Target, a putative cupredoxin-like copper-binding protein from Allobranchiibius (possibly one domain of it): MTFTPGTYTFDVKNGGSATHALKIVGPGVDKSTSDIAAGKSATLTVTLKAGTYDVNCPVANHKMLGMDVKIKVA

Starting binder, a nanobody: EVQLVESGGGLVQPGGSLRLSCTTSTSTFSSFDFGWYRQAPGKQRELVASIFSRTLTSYADSMKGRFTISRDNARNTVFLEMNNLTTEDTAVYYCNAEIRISPDTSDDYWGQGTQVTVSS

Computed backbone of the complex, before any changes:
Amino acid sequence: MTFTPGTYTFDVKNGGSATHALKIVGPGVDKSTSDIAAGKSATLTVTLKAGTYDVNCPVANHKMLGMDVKIKVA
Amino acid sequence: EVQLVESGGGLVQPGGSLRLSCTTSTSTFSSFDFGWYRQAPGKQRELVASIFSRTLTSYADSMKGRFTISRDNARNTVFLEMNNLTTEDTAVYYCNAEIRISPDTSDDYWGQGTQVTVSS
């Protein structure tokens, strides 16, 4: 889906058994949560500009856990 | 073929609450990402909230703490709970469903929209 430029809060729940984190990388943004223990949640607030952002788990080989998203901003 | 039907809109007083629903008939509901958009008269359509999975949601900062998006995979339904509404929330609210087909291509589907009017 296409986001409009603006400030957004991302809310991530770790419903799995391993530790995860959320990282957002793209124009003007390179931010990550701290580690999120199993059963815990975290938030990440970022301002998005036009372009493409990658949203994923930076912990090795965790990209396949439903946290690998590409965001288009127009 | 994917059909999206929004419901739950209406007239509400400032400070009130509404719960919008978006129901789809697709058997691949769990493969879609969903978003709620809104468009006030004379304004550009804006993204209000997105749900990519049960684990990842996003909200426009202006709806901070007032709106909650959720999904019920068993009922093929996405919800938007809206609390502490103001007149600035008056708009047509649209449900959008998106499915990634390839790294560069996705399909998206839109509902017809449901009117939310906040007026004293």
């Amino acid at each position: 889906m296409t986001f409009t430029p603006g400030t957004y809060t991302f809310d991530v729940k770790n419903g799995g058994s391993a530790t995860h984190a959320l990282k957002i990388v793209g124009p003007g943004v390179d931010k990550s949560t701290s580690d999120i223990a199993a059963g815990k949640s975290a938030t990440l607030t970022v301002t998005l500009k036009a372009g493409t952002y990658d949203v994923n788990c930076p912990v090795a080989n965790h990209k396949m856990l439903g946290m690998d998203v590409k965001i288009k901003v127009a | 073929e994917v059909q999206l039907v929004e419901s739950g809109g209406g007239l509400v007083q400032p400070g009130g609450s509404l719960r919008l629903s978006c129901t789809t008939s697709t058997s691949t509901f769990s493969s879609f990402d969903f978003g709620w958009y809104r468009q006030a008269p004379g304004k550009q359509r804006e993204l209000v909230a997105s749900i990519f999975s049960r684990t990842l949601t996003s909200y426009a900062d202006s709806m901070k703490g007032r709106f909650t998006i959720s999904r019920d995979n068993a009922r093929n339904t996405v919800f938007l709970e809206m609390n502490n509404l103001t007149t600035e929330d008056t708009a047509v609210y649209y449900c959008n469903a998106e499915i990634r087909i390839s790294p560069d291509t996705s399909d998206d589907y839109w509902g017809q929209g449901t009117q939310v009017t906040v007026s004293s």

The site consists mostly of target strands, running through Met1 to Phe3, Thr7 to Lys13 and Asp68 to Lys72, with loops alongside. The binder's Thr55, Thr57, Tyr59 and Asp61 pair backbone to backbone with target Lys13, Asp11, Thr9 and Thr7, like a neighbouring strand in a sheet. Binder Leu47, Phe52 and Ser58 gather around target Phe3, while binder Tyr37 and Glu98 hydrogen-bond to the target's N-terminal backbone.

All structures and binding effects here are computed, not measured, and may be mistaken. Numbering is sequential along each chain, without an antibody scheme. Every change is made in the binder, on the current lead, which is initially the starting design.

## Trial 1: positions 34, 58 and 59

What happens with Phe34Tyr in CDR1 and Ser58Tyr and Tyr59Asn in CDR2?

Prediction: The design ranks far worse and cannot be placed reliably on the target. In the current lead, Phe34 grazes target Met1, Tyr59 pairs with target Thr9, and Ser58 lies against target Phe3 and Phe10. A tyrosine may be too large between those rings, though any of the changes could be responsible.

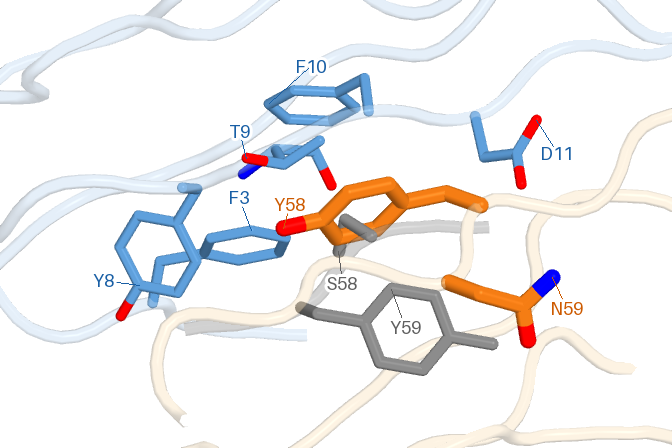
Ser58Tyr and Tyr59Asn laid onto the earlier pose near target Phe3, Thr9 and Phe10, with old side chains gray, new ones orange and target residues blue. These views use one predicted model apiece and draw its polar contacts as dashes; the text follows the consensus of the predictions, so the two can differ.

## Trial 2: positions 35, 50 and 52

How do Gly35Asn in CDR1 and Ser50Asn and Phe52Ser in CDR2 fare?

Prediction: Computed binding goes down sharply, and no dependable pose emerges. Gly35 and Ser50 only brush the target's N-terminal strand, but Phe52 covers target Phe3, Val69 and Ile71. Trading that ring for serine while adding amides nearby plausibly leaves a hydrophobic patch without a suitable partner.

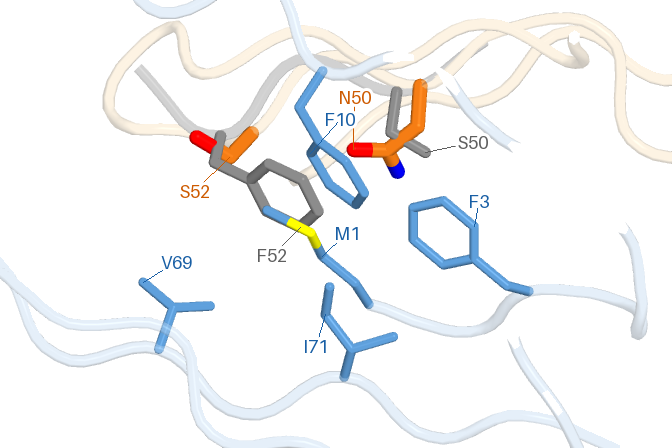
Phe52Ser and Ser50Asn with target Met1, Phe3, Val69 and Ile71.

## Trial 3: positions 34, 52 and 56

What about Phe34Ala in CDR1 with Phe52Ile and Leu56Pro in CDR2?

Prediction: The effect is strongly negative, with the binder's placement uncertain. Aromatic rings disappear at 34 and 52, and Leu56 no longer offers its side chain to target Leu22. Proline also restricts the backbone, which could disturb the strand pairing on either side.

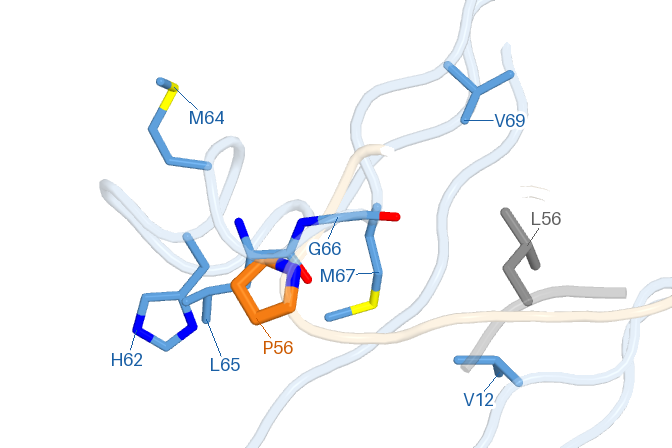
Leu56Pro laid onto the earlier pose near target Val12, Met67 and Val69.

## Trial 4: position 58

What does Ser58Val in CDR2 do alone?

Prediction: It ranks better, and this design becomes the current lead. Valine keeps serine's contacts with target Phe3 and Phe10 and adds target Tyr8. A compact, nonpolar residue that favors strands probably suits this aromatic cluster. Elsewhere, binder Phe52 reaches target Met1, and binder Asp61 and Lys64 engage target Thr9.

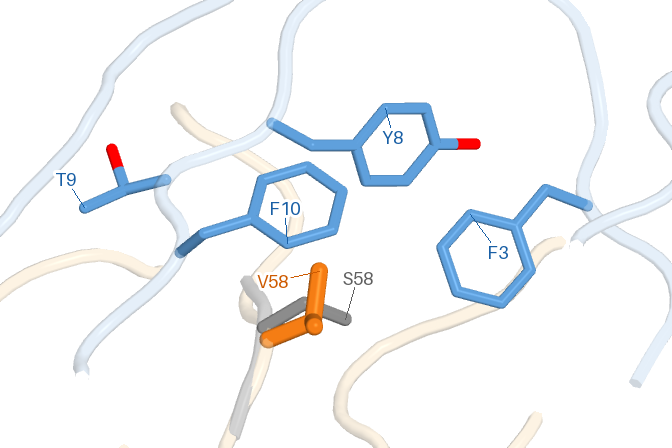
Ser58Val with target Phe3, Tyr8, Thr9 and Phe10.

## Trial 5: positions 34, 52, 55 and 98

What follows from Phe34Glu, Phe52Arg, Thr55Val and Glu98Val, spread over all three CDRs?

Prediction: The set is computed to be very unfavorable. Arg52 meets target Gly66 and Val69 but gives up Met1, Phe3 and Ile71, suggesting that a charge fits this patch poorly. Val98 cannot make glutamate's hydrogen bond to the target Met1 backbone, and Glu34 makes no lasting contact. Val55 retains the backbone pairing with target Lys13.

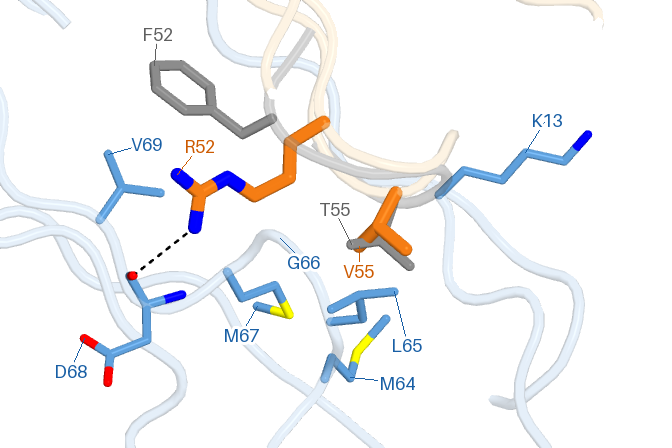
Thr55Val and Phe52Arg with target Lys13, Gly66, Met67 and Val69.

## Trial 6: positions 33, 53 and 98

Where do Asp33Leu in CDR1, Ser53Asn in CDR2 and Glu98Arg in CDR3 take the design?

Prediction: It ranks worse. Leu33 gains a firmer contact with target Met1, and Asn53 hydrogen-bonds to the backbone of target Leu65 and Gly66. However, Arg98 lacks glutamate's hydrogen bond to target Met1, and binder Tyr37 loses touch with that residue. Weakening the hold on the N-terminus may cost more than the new contacts return.

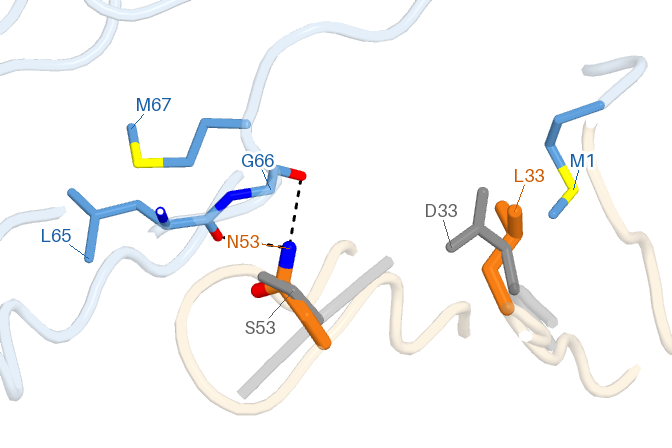
Ser53Asn and Asp33Leu with target Met1, Leu65 and Gly66.

## Trial 7: positions 53, 58 and 59

How does CDR2 respond to Ser53Thr, Val58Phe and Tyr59Glu?

Prediction: Computed binding drops steeply, leaving no trustworthy pose. Ser53 only skims target Gly66, whereas Val58 and Tyr59 belong to the paired strand. As in trial 1, a ring at 58 may crowd the target's aromatics, but both trials also replace Tyr59, so the cause stays open.

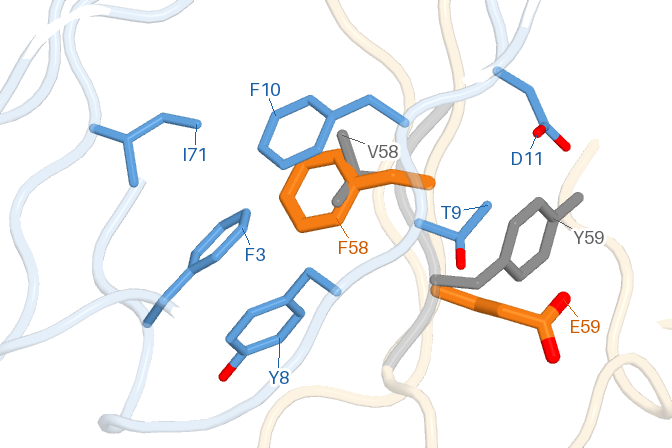
Val58Phe and Tyr59Glu laid onto the earlier pose near target Phe3, Tyr8, Thr9 and Phe10.

## Trial 8: position 33

What is the effect of Asp33Asn in CDR1?

Prediction: The change is harmless but brings no gain, so the current lead stays. Both side chains merely graze target Met1, and the negative charge appears to matter little here.

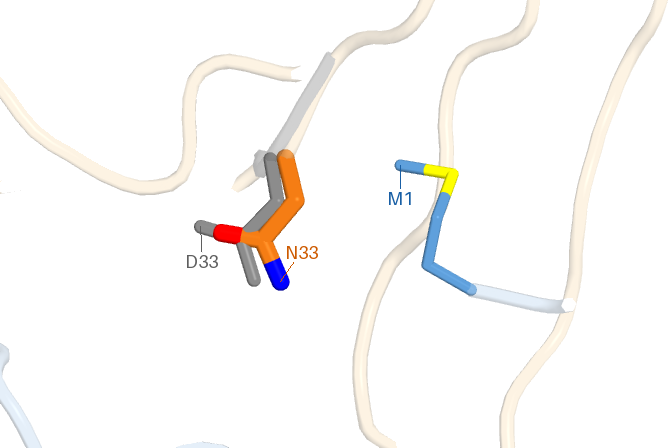
Asp33Asn with target Met1.

## Trial 9: positions 33, 53 and 102

And if Asp33Asn comes with Ser53Gly in CDR2 and Ser102Gly in CDR3?

Prediction: The effect is positive, and all three changes enter the current lead. Their own contacts stay marginal: 33 near target Met1, 53 near target Gly66, and none at 102. Binder Arg100 gains a hydrogen bond to the backbone of target Asp68, while binder Tyr37 slips off target Met1. Since Asp33Asn alone is neutral, one or both glycines may let the loops settle differently.

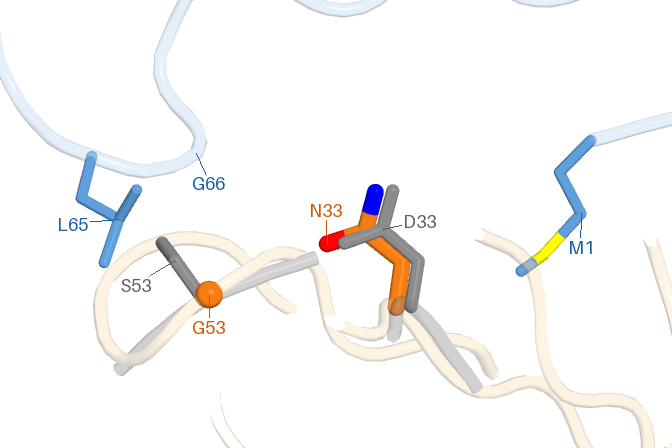
Ser53Gly and Asp33Asn with target Met1, Leu65 and Gly66.

## Trial 10: positions 35, 50 and 55

What comes of Gly35Leu in CDR1 with Ser50Phe and Thr55Val in CDR2?

Prediction: The combination is harmful, and the binder adopts a different pose. Position 50 moves from target Met1 to Leu22 and Val55, and Leu35 lightly meets target Val69 and Ile71. Binder Val55 pairs with target Gly15 instead of Lys13. The same valine keeps its pairing in trial 5, so bulk at 35 or 50 is the likelier cause of the shift.

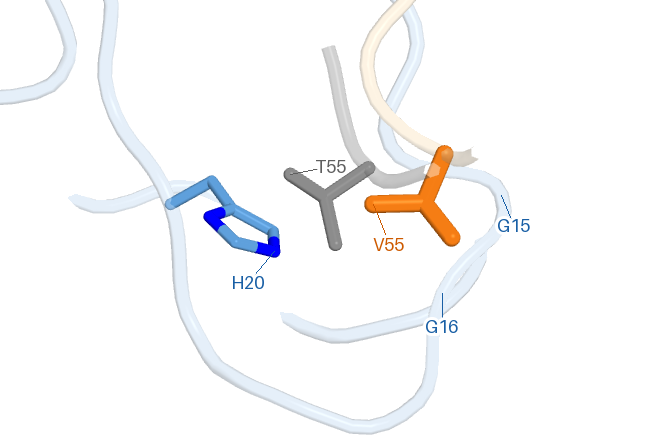
Thr55Val with target Gly15, Gly16 and His20, the old binder laid onto the new pose.

## Trial 11: position 105

How does Thr105Ser in CDR3 compare?

Prediction: The design ranks about the same, and the change is not kept. Neither residue stays in contact with the target, so losing a methyl group probably leaves the interface alone.

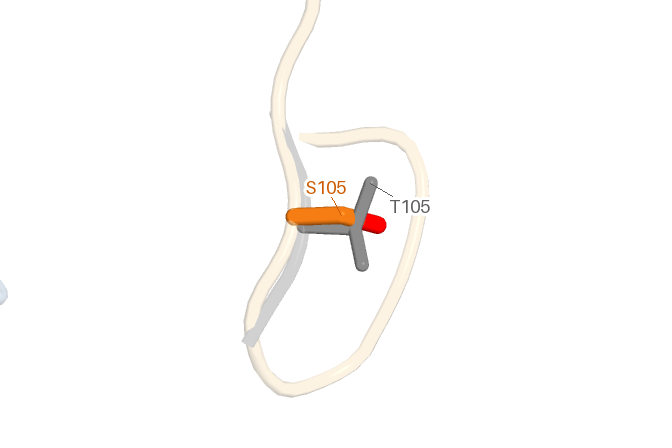
Thr105Ser, with no target residue close enough to be drawn.

## Trial 12: positions 52, 56 and 100

What do Phe52Met and Leu56His in CDR2 do alongside Arg100Thr in CDR3?

Prediction: Computed binding falls a long way. Met52 keeps target Val69 but loses Met1 and Phe3, and Thr100 loses the bond to target Asp68. His56 leaves target Phe10, where leucine rests in the current lead, for Val12, Leu22, Met67 and a hydrogen bond to His20. Each change gives something up, so none can be singled out from this trial.

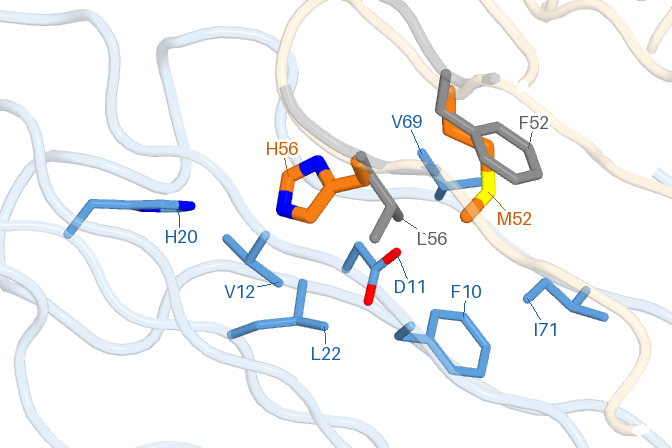
Leu56His and Phe52Met with target Phe10, Val12, His20, Leu22 and Val69.

## Trial 13: positions 56, 59 and 98

What happens with Leu56Pro and Tyr59Glu in CDR2 and Glu98Asp in CDR3?

Prediction: The variant ranks far worse, with no reliable docking. Proline again interrupts the pairing strand, this time replacing the contact with target Phe10. Glutamate adds charge where Tyr59 pairs with target Thr9, and the shorter Asp98 may not reach target Met1. Their separate effects are unknown.

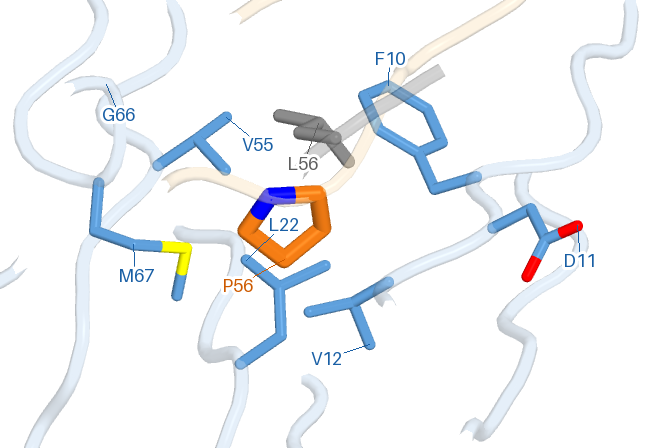
Leu56Pro laid onto the earlier pose near target Phe10, Val12 and Leu22.

## Trial 14: position 56

What does Leu56His in CDR2 do by itself?

Prediction: It is computed to be highly unfavorable. Histidine trades target Phe10 for Val12 and Met67 and hydrogen-bonds to target His20, while binder Thr55 gains a bond to the target Lys13 backbone. The new bonds apparently cannot pay for a polar ring in hydrophobic surroundings. This change alone could account for trial 12.

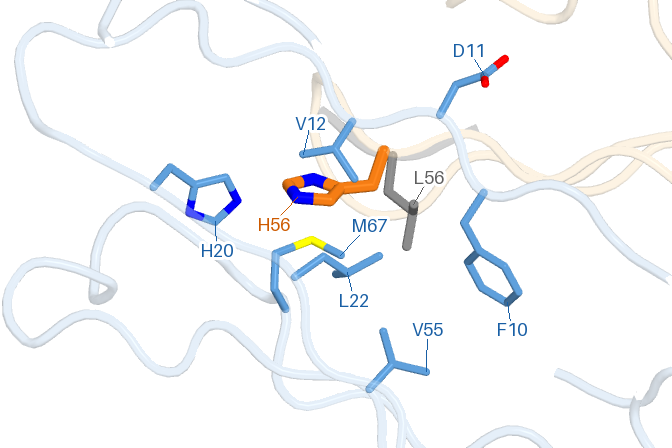
Leu56His with target Phe10, Val12, His20 and Met67.

## Trial 15: positions 52, 54, 105 and 108

How do Phe52Tyr and Arg54Asp in CDR2 fare with Thr105Asp and Asp108Asn in CDR3?

Prediction: Computed binding goes up, and the current lead takes on all four changes. Tyr52 keeps an aromatic ring against target Val69 but loses Met1 and Phe3. The other positions have no persistent target contact before or after. The binder becomes more negative overall, which might matter, but the contacts do not explain the gain.

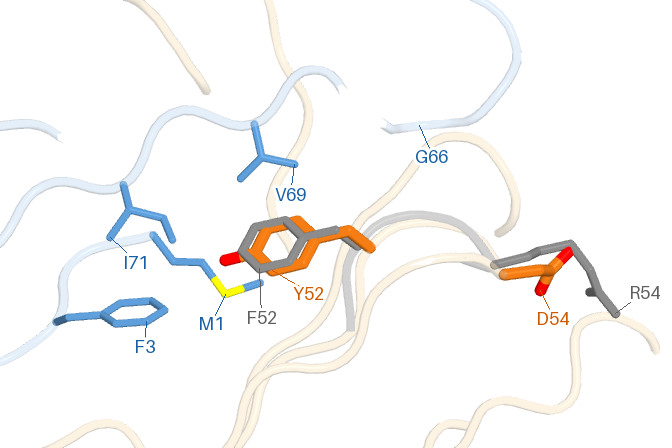
Phe52Tyr and Arg54Asp with target Met1, Phe3, Gly66 and Val69.

## Trial 16: position 31

Where does Ser31Leu in CDR1 leave the design?

Prediction: The effect is neutral, and the current lead stands. Neither serine nor leucine engages the target, so the added hydrophobic surface seems to go unused. Binder Asp104 sits more closely against target Lys70, to no evident benefit.

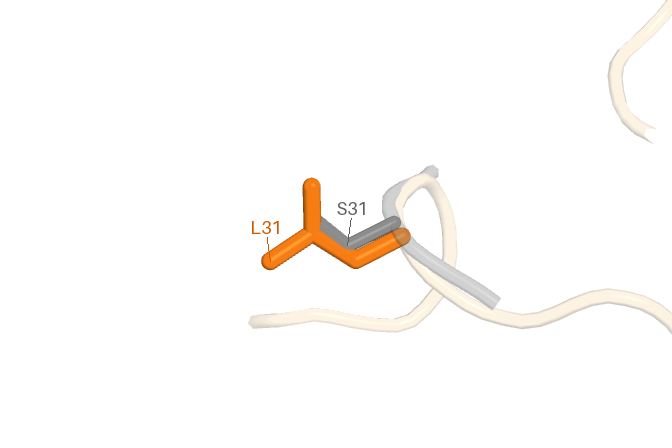
Ser31Leu, with no target residue near enough to be drawn.

## Trial 17: position 56

What is the result of Leu56Thr in CDR2?

Prediction: The change is harmful, though less so than histidine. Where leucine presses against target Phe10, threonine only brushes that residue and target Asp11, Val12, Leu22 and Met67. It is probably too short and too polar to fill the space.

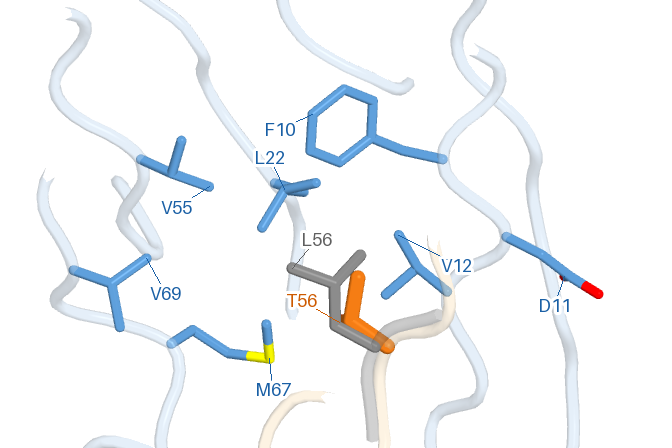
Leu56Thr with target Phe10, Val12, Leu22 and Met67.

## The overall best design

The design from trial 15 ranks far better than the start, and its interface is predicted with confidence. It carries Asp33Asn, Phe52Tyr, Ser53Gly, Arg54Asp, Ser58Val, Ser102Gly, Thr105Asp and Asp108Asn.

Its sequence: EVQLVESGGGLVQPGGSLRLSCTTSTSTFSSFNFGWYRQAPGKQRELVASIYGDTLTVYADSMKGRFTISRDNARNTVFLEMNNLTTEDTAVYYCNAEIRIGPDDSDNYWGQGTQVTVSS

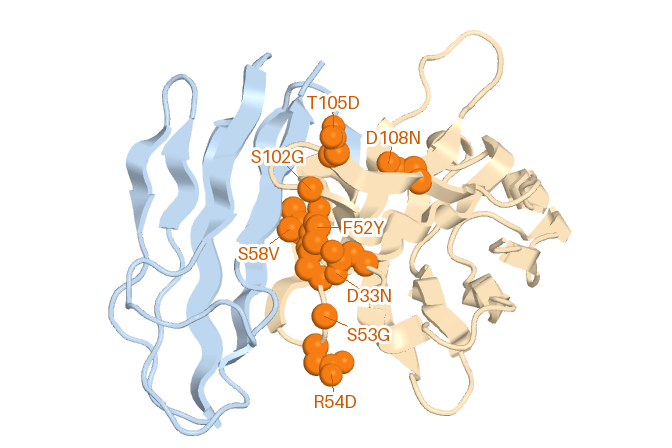
The whole final complex, with the target pale blue, the binder pale orange and side chains that differ from the start as orange spheres.

## What the target asks of a binder

The predictions favor a binder strand that pairs through positions 55, 57, 59 and 61 with the target's Thr7 to Lys13, presenting nonpolar side chains of the right size. The clearest evidence, from single changes, supports valine at 58 among target Phe3, Tyr8 and Phe10, and leucine at 56 against target Phe10.

Grouped changes suggest keeping an aromatic ring at 52 over target Val69, small residues at 35 and 50, and glutamate at 98 for the target Met1 backbone. Around this core, binder Leu47 covers target Phe3 and Tyr8, binder Tyr37 and Arg100 bond to the backbone of target Thr2 and Asp68, and binder Asp104 forms a salt bridge with target Lys70. Binder positions 31, 33 and 105 tolerate the single changes tried.

The predictions disfavor histidine or threonine at 56 and, less certainly, proline there, large rings at 58 and replacement of Tyr59. They also argue against giving up well-fitted hydrophobic contact for an extra hydrogen bond.